The surface that the binder covers on translation initiation factor IF-3 from the Parcubacteria group consists of a largely hydrophobic patch of β-strands, the loops around it and the side of an adjoining helix. The binder is a 73-residue minibinder with two helices. All structures and changes in binding described here are computational predictions, and none has been observed experimentally.

Target sequence: MQRRYHKPKPLKEVVKELRVNQKITAPEVRLIDSLGNNIGVVSLASALQSAADAELDLIEVFPLASPPVVKIMDYGQYKYELEKQGRKNKAHQKVSELKSVRLSFRIKGQDLETKKKQAAEFLAAGHKVKIEIILKGREKAHKDLAVNNLKAFINALGANLKIIQPVTCLGGQITAIVCQ

Starting binder sequence: HEEGEEEEGEEEQERERRRQREYLRQMNYLELQLYFIPQFYRESGGESPSNRELYGELAAEIRRRMRELRRQQ

Computed backbone of the complex, before any changes:
Amino acid sequence: MQRRYHKPKPLKEVVKELRVNQKITAPEVRLIDSLGNNIGVVSLASALQSAADAELDLIEVFPLASPPVVKIMDYGQYKYELEKQGRKNKAHQKVSELKSVRLSFRIKGQDLETKKKQAAEFLAAGHKVKIEIILKGREKAHKDLAVNNLKAFINALGANLKIIQPVTCLGGQITAIVCQ
Amino acid sequence: HEEGEEEEGEEEQERERRRQREYLRQMNYLELQLYFIPQFYRESGGESPSNRELYGELAAEIRRRMRELRRQQ
């Protein structure tokens, strides 16, 4: 069982989902020819024939369009460009993750300020932050105090945080999830 | 009891990770589509009103979808 979020491989997933030739299902498509010219809306059968006549592939390059946009081009070349650009985008893409910050029940002083700084840094980086207090042994009798401490911690992080999950008490664990 | 609590917390984290992977997949797909628009536009010679309208509409729709995805996250 994986315990760590593996870095997604979005380009391979995108290429795997691309509809090419017979995988295209839309009955009408907007056709772009091999030179990039907008031919207009045509039947799928006509677009497939045009690609076959050019000895190229028909690729659904803009599936969200209405109708979907297809282009006549070499699939291998298209796939290569996607992989190349995907590597560049991945290097610069900002990823929102769920980060955890755990507080002890009686956290105070410098330790508290360190945790505030850590949470603030995650929030500034665009992450969602799960803030937890884990109650142990006799501390479980003081859930109300732990809830108040968690709320105070959130308030100290800033007035404009969005509450994704409100303070929740589940067993000996008090949690909340926030983001900017 | 405590093992159950940890297992439940791990399942919640796994659900969040799956949501993040799906978000990233969809966003990267949209970004790659945006990457190709100027290339296809240049291939076509660029200046025709038909091409300008087509590629402008495509870019706007892709950006609208990207905003929608960001809002849902």

Each variant is made from, and compared with, the template, meaning the best design up to that point. Substitutions always refer to the binder, and the starting design is the first template.

Once p.Glu14Gln, p.Arg17Phe and p.Tyr35Phe are introduced together, the predicted interaction weakens greatly. Of the three original residues, only Tyr35 engages the target steadily, hydrogen bonding to its Glu81 and resting against its Gln85. Phenylalanine lacks the hydroxyl for that bond, but the variant cannot be placed reliably, and no single substitution can be blamed.

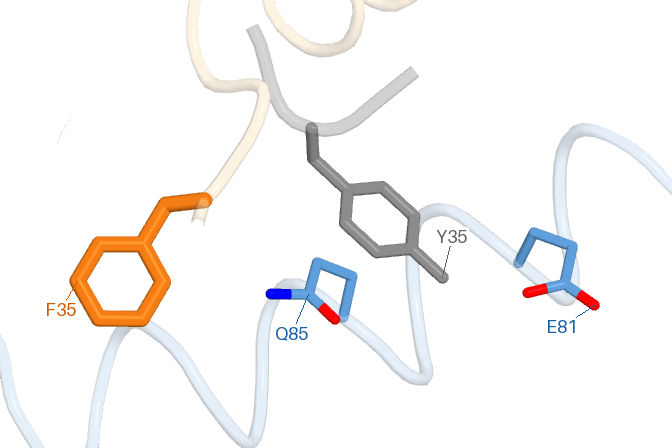
The p.Tyr35Phe substitution is laid onto the template's pose, with the old side chain gray, the new one orange and target Glu81 and Gln85 blue. Dashes in these pictures mark polar contacts in a single prediction; the text follows the consensus of the predictions, so the two can differ.

In silico, the affinity of the p.Gln33Arg variant declines steeply relative to the template. Gln33, in the binder's first helix, lies against target Phe62, whereas the variant has no dependable binding position. A longer, charged side chain may be hard to accommodate beside this aromatic surface.

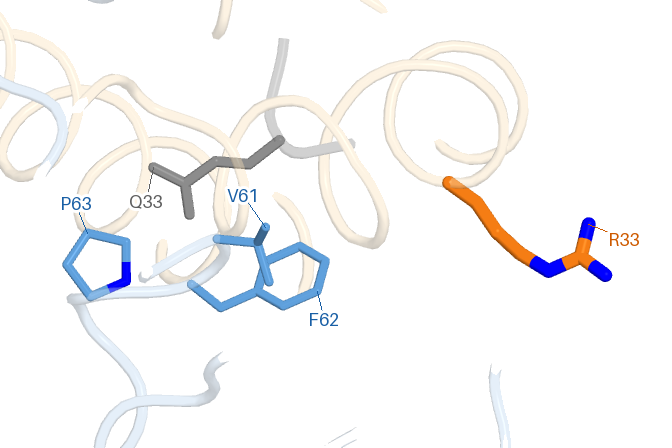
The p.Gln33Arg variant is laid onto the template's pose beside target Val61, Phe62 and Pro63.

For p.Phe36Ala, the predicted binding outlook is strongly negative. The ring of binder Phe36 nestles among Tyr78, Glu81 and Leu82 of the target helix. A methyl group probably leaves much of that space empty, and no convincing complex emerges.

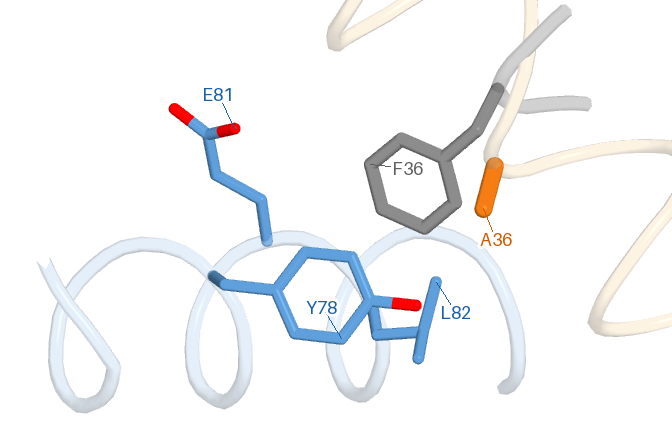
The p.Phe36Ala site is shown with target Tyr78, Glu81 and Leu82.

The binder is next changed by p.Glu43Asp, and impaired binding is predicted. Binder Glu43 forms a salt bridge with target Lys71. Aspartate keeps the charge but is one methylene shorter, so it may reach the lysine less well, although the variant's placement is too uncertain to confirm this.

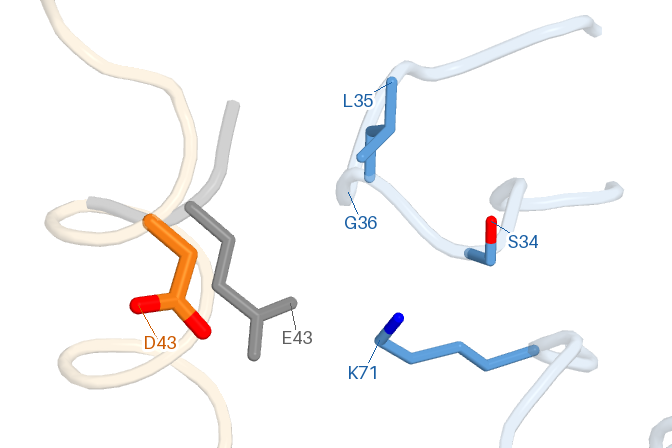
The p.Glu43Asp variant is laid onto the template's pose near target Leu35, Gly36 and Lys71.

With p.Glu8Asp in place, the modelled interaction persists essentially unaltered. Neither side chain makes a lasting contact with the target. A hydrogen bond from binder Glu5 to the backbone of target Gly172 disappears at little apparent cost, and the template is retained.

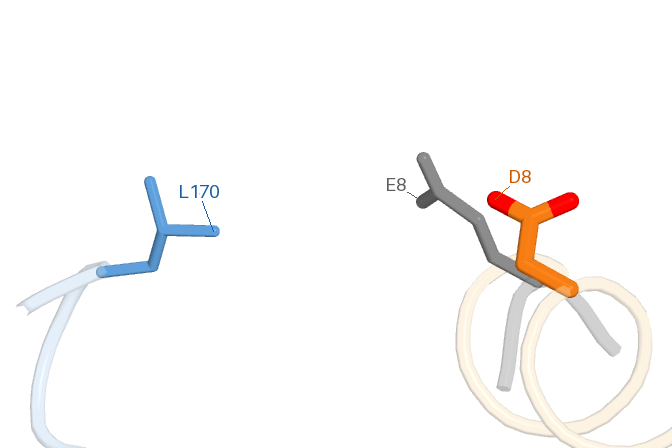
The p.Glu8Asp site is shown with target Leu170.

The computed affinity of p.Leu54Val falls below that of the template. Leu54, in the binder's second helix, fits against target Arg30, Ile32 and Asn38, while the variant finds no well-defined position. Valine is shorter, β-branched and less suited to helices, so both reach and helix stability may suffer.

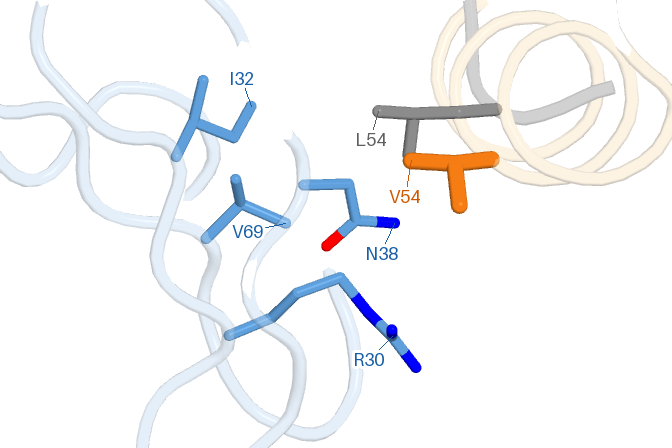
The p.Leu54Val site is shown with target Arg30, Ile32, Asn38 and Val69.

For p.Leu58Tyr, the predicted binding outlook is positive. Tyrosine keeps the leucine's contacts with target Phe62 and Val69 and extends to Ala65, plausibly covering more of the hydrophobic patch. The binder also shifts, so that its Leu32 meets target Leu18 and its Gln33 moves from target Phe62 to Pro63. This variant becomes the template.

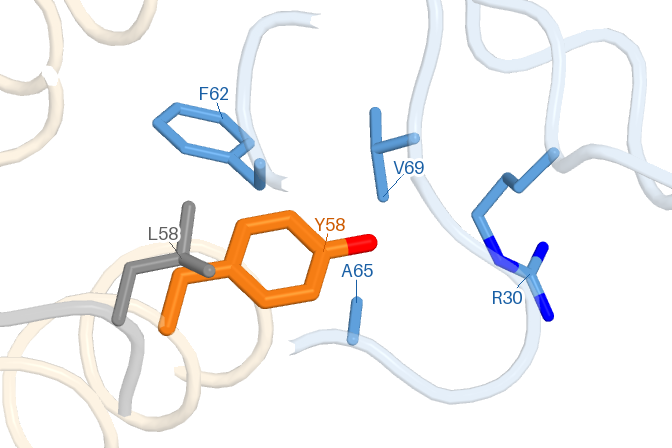
The p.Leu58Tyr site is shown with target Arg30, Phe62, Ala65 and Val69.

The binder is then changed by p.Asn28Asp, and enhanced binding is predicted. The asparagine hydrogen bonds to target Gln93, whereas the aspartate sits against Gly86 and Asn89 of the target helix and hydrogen bonds to the latter. An accompanying shift, which may contribute, brings binder Leu32 to target Tyr78 and Glu81 and lets binder Tyr29 bond to the backbone of target Glu60. The substitution is carried forward.

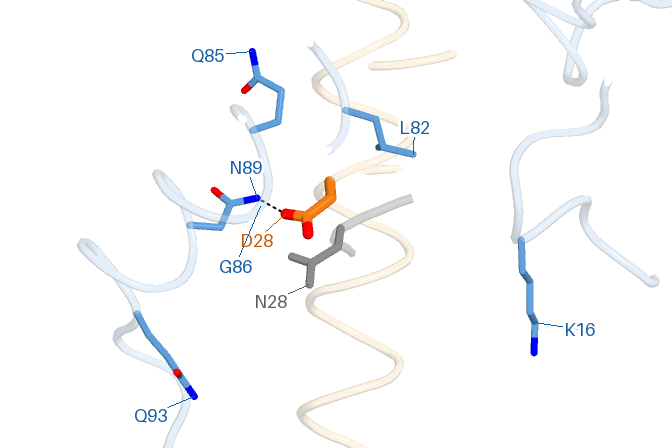
The p.Asn28Asp site is shown with target Gly86, Asn89, Gln93 and their neighbours.

Once p.Asp28Asn, p.Gln39Lys and p.Glu61Leu are introduced, the predicted interaction weakens sharply. In the template, binder Asp28 bonds to target Asn89, Gln39 only grazes target Gln77, and Glu61 leans on target Leu64. The variant yields no trustworthy arrangement, so its contacts cannot apportion the loss.

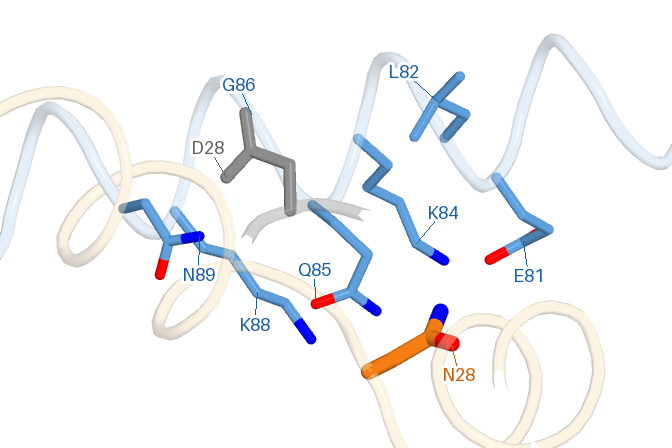
The p.Asp28Asn substitution is laid onto the template's pose near target Gln85, Gly86 and Asn89.

In silico, the affinity of p.Ile37Phe drops far below that of the template. The isoleucine rests on target Phe62, but the phenylalanine meets target Leu18 in a different binding orientation. The ring is probably too bulky for the original fit, even though it remains hydrophobic.

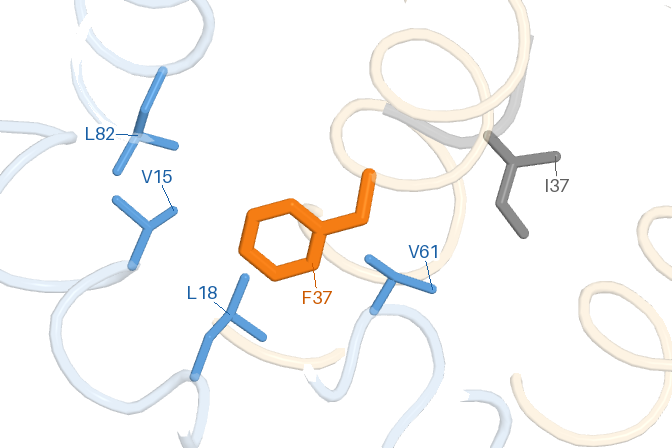
The p.Ile37Phe site is shown with target Val15, Leu18, Val61 and Leu82, with the template laid onto the new pose.

For p.Glu5Gln, the modelled binding outlook is strongly negative. The glutamate only brushes target Ile134 and Gln173, and the glutamine has no stable partner, so local contacts do not explain the size of the loss. The binder does shift, however, losing the hydrogen bonds from its Asp28 to target Asn89 and from its Tyr29 to target Glu60.

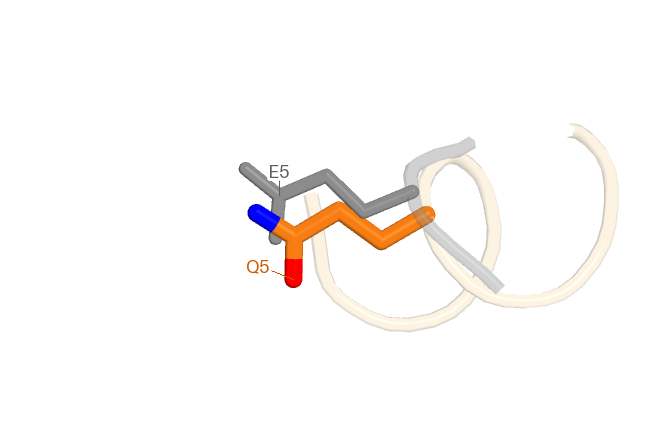
The p.Glu5Gln site is shown with the template laid onto the new pose and no target residue near enough to draw.

The binder is changed by p.Asp28Asn, p.Leu32Thr and p.Glu61Leu together, and what follows is a predicted enhancement of binding. Binder Leu32 spans target Tyr78, Glu81, Leu82 and Gln85; the smaller, polar Thr32 stays against Gln85 and takes over the hydrogen bond to target Asn89. Binder Asn28 now bonds to the backbone of target Gly86, and Leu61 offers target Leu64 a nonpolar partner. The binder shifts, its Gln26 and Tyr29 reaching target Leu11 and Val14, respectively. Two of these substitutions also occur in the unfavourable variant containing p.Gln39Lys, which suggests that their company matters, but none is isolated. All three enter the template.

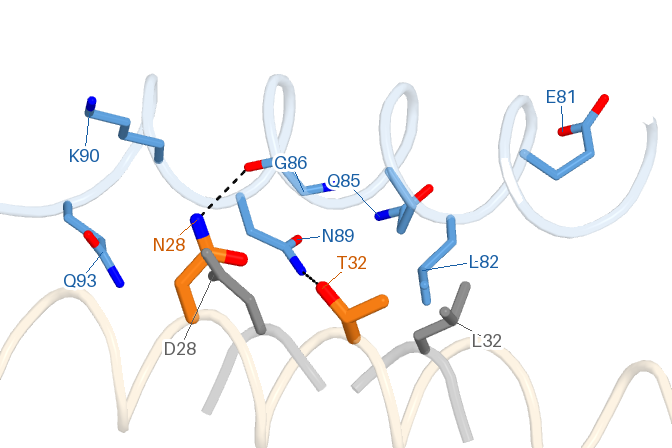
The p.Leu32Thr and p.Asp28Asn sites are shown with target Gln85, Gly86, Asn89 and their neighbours.

Once p.Glu22Val is introduced, the modelled interaction weakens. The glutamate lies at the edge of contact with target Lys12, while the valine has no steady partner, so a weak electrostatic attraction may be lost. The binder also moves, parting its Gln20, Leu24 and Gln26 from their respective interactions with target Ser96, Gln93 and Leu11, although its Tyr29 gains contacts.

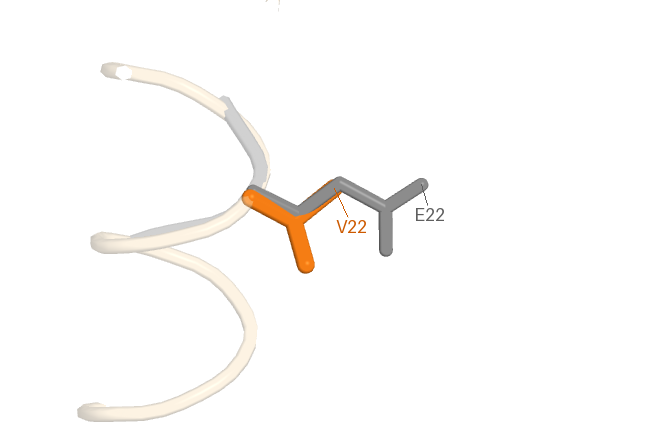
The p.Glu22Val site is shown with the template laid onto the new pose and no target residue within drawing range.

The computed affinity of p.Gln26His is on par with that of the template. The glutamine touches target Leu11, whereas the histidine hydrogen bonds to target Glu13 and the backbone of Lys12 and lies along Glu13, Val14 and Val15. Binder Leu30 meanwhile loses target Leu11, so gains and losses may cancel. The substitution is not kept.

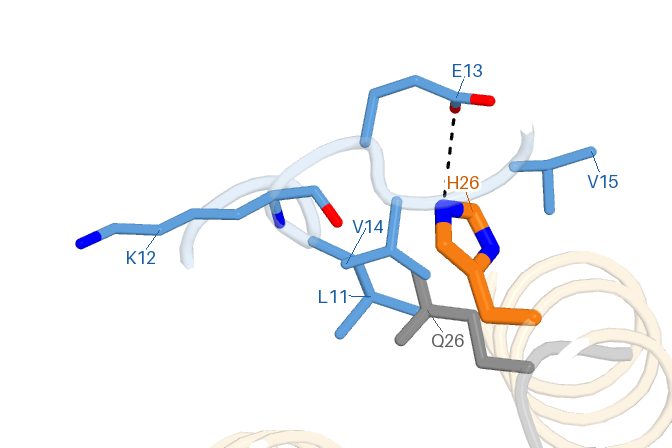
The p.Gln26His site is shown with target Leu11 through Val15.

For the reversion p.Tyr58Leu, the predicted binding outlook is positive. In this template the tyrosine contacts target Phe62, Leu64 and Ala65 but no longer Val69; leucine keeps Phe62 and recovers Val69. Binder Gln33 also returns to target Phe62, and binder Glu12 and Glu43 gain target Leu98 and Leu35. Since the opposite exchange is favourable in the starting design, the preference here appears to depend on how the rest of the binder sits. Leu58 is carried forward.

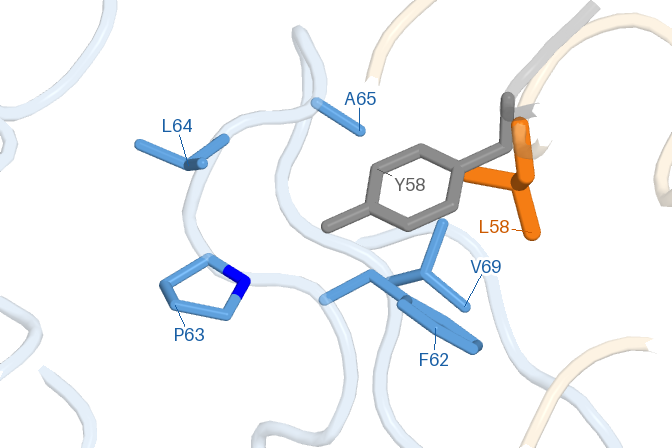
The p.Tyr58Leu site is shown with target Phe62, Leu64, Ala65 and Val69.

The binder is changed by p.Gln20Arg, with no appreciable net effect on predicted binding. The glutamine rests against target Ser96, while the arginine merely skims target Lys94. Binder Glu12 and Glu16 lose target Leu98, and the salt bridge from Glu12 to target Lys130 breaks, suggesting that these peripheral contacts contribute little. The template stands.

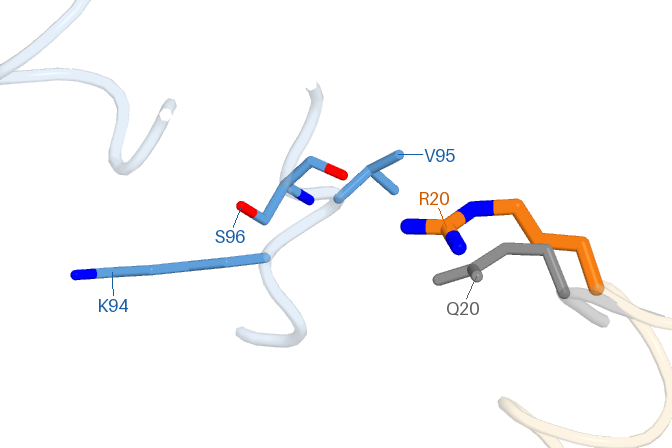
The p.Gln20Arg site is shown with target Lys94, Val95 and Ser96.

With p.Phe36Arg in place, the predicted interaction weakens. Of the phenylalanine's target partners, Tyr78, Glu81 and Leu82, arginine retains only Leu82, and the peripheral contacts with target Leu98 and Lys130 again lapse. Together with the alanine variant, this suggests that the site prefers a broad nonpolar ring to either a small side chain or a flexible, charged one.

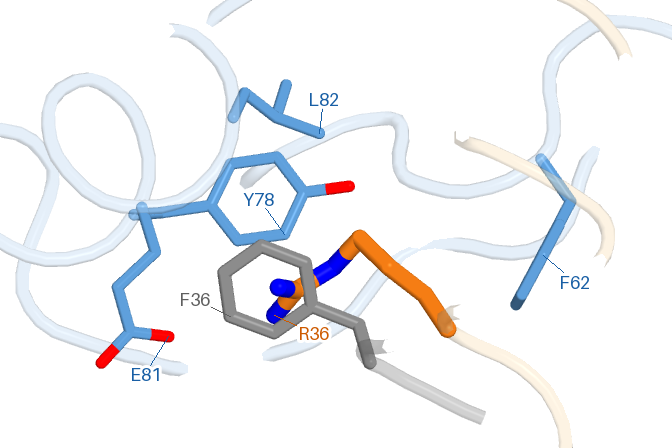
The p.Phe36Arg site is shown with target Phe62, Tyr78, Glu81 and Leu82.

In silico, the variant combining p.Leu30Met, p.Ile37Leu and p.Arg71Ala has far lower affinity than the template. Binder residue 30 switches from target Leu11 to Leu64, residue 37 stays on target Phe62, and residue 71 has no steady contact in either form. The backbone of binder Leu24 loses its hydrogen bond to target Gln93, and binder Glu12 loses target Leu98 and Lys130. Altered side-chain shapes may disturb the seating of the first helix, but the three effects cannot be separated.

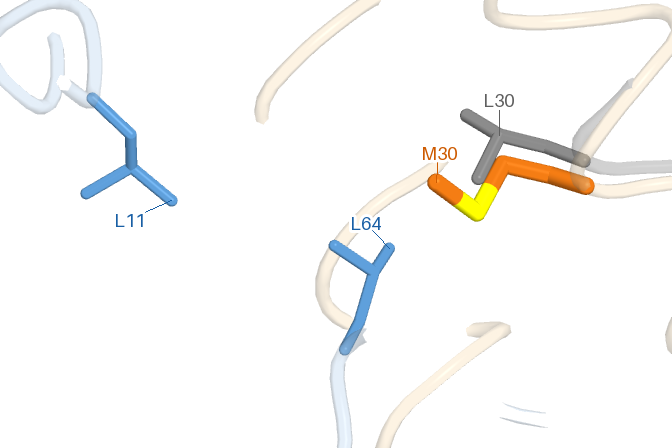
The p.Leu30Met site is shown with target Leu11 and Leu64.

The best design overall is the template established by p.Tyr58Leu, which is predicted to bind far better than the starting design. Because positions 28 and 58 have returned to their original residues, it differs from the start only by p.Leu32Thr and p.Glu61Leu. Its interface is modelled with confidence.

Final binder sequence: HEEGEEEEGEEEQERERRRQREYLRQMNYLETQLYFIPQFYRESGGESPSNRELYGELAALIRRRMRELRRQQ

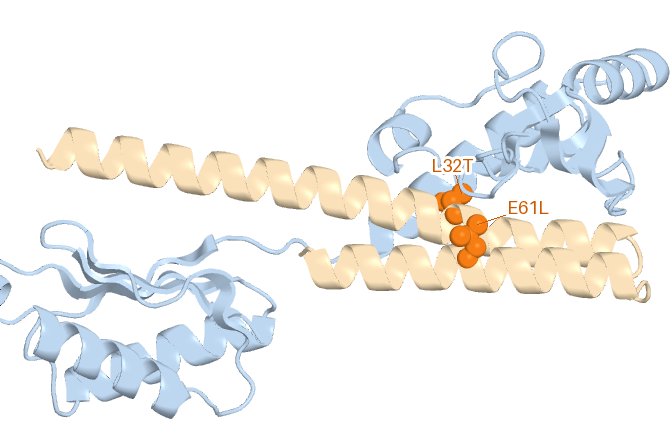
The final complex shows the target in pale blue and the binder in pale orange, with the side chains from p.Leu32Thr and p.Glu61Leu as orange spheres.

The predictions favour a binder that covers the target's strands with closely fitted hydrophobic side chains. Binder Ile37, Phe40 and Leu58 surround target Phe62, binder Leu54 and Tyr55 cover target Ile32, and the aromatic binder Phe36 lies against the target helix. Position 58 accepts leucine or tyrosine according to context, with leucine preferred alongside Thr32 and the nonpolar Leu61, which meets target Leu64.

Around this core, the favoured residues are polar and of suitable length: binder Asn28 and Thr32 hydrogen bond to target Gly86 and Asn89, binder Gln33 bonds to the backbone of target Val61, and binder Glu43 pairs with target Lys71. The predictions argue against shortening binder residues 36, 43 or 54, placing arginine at 33 or 36, and enlarging residue 37 to phenylalanine. They also favour keeping binder Glu5 and Glu22, whose slight contacts understate the modelled cost of replacing them.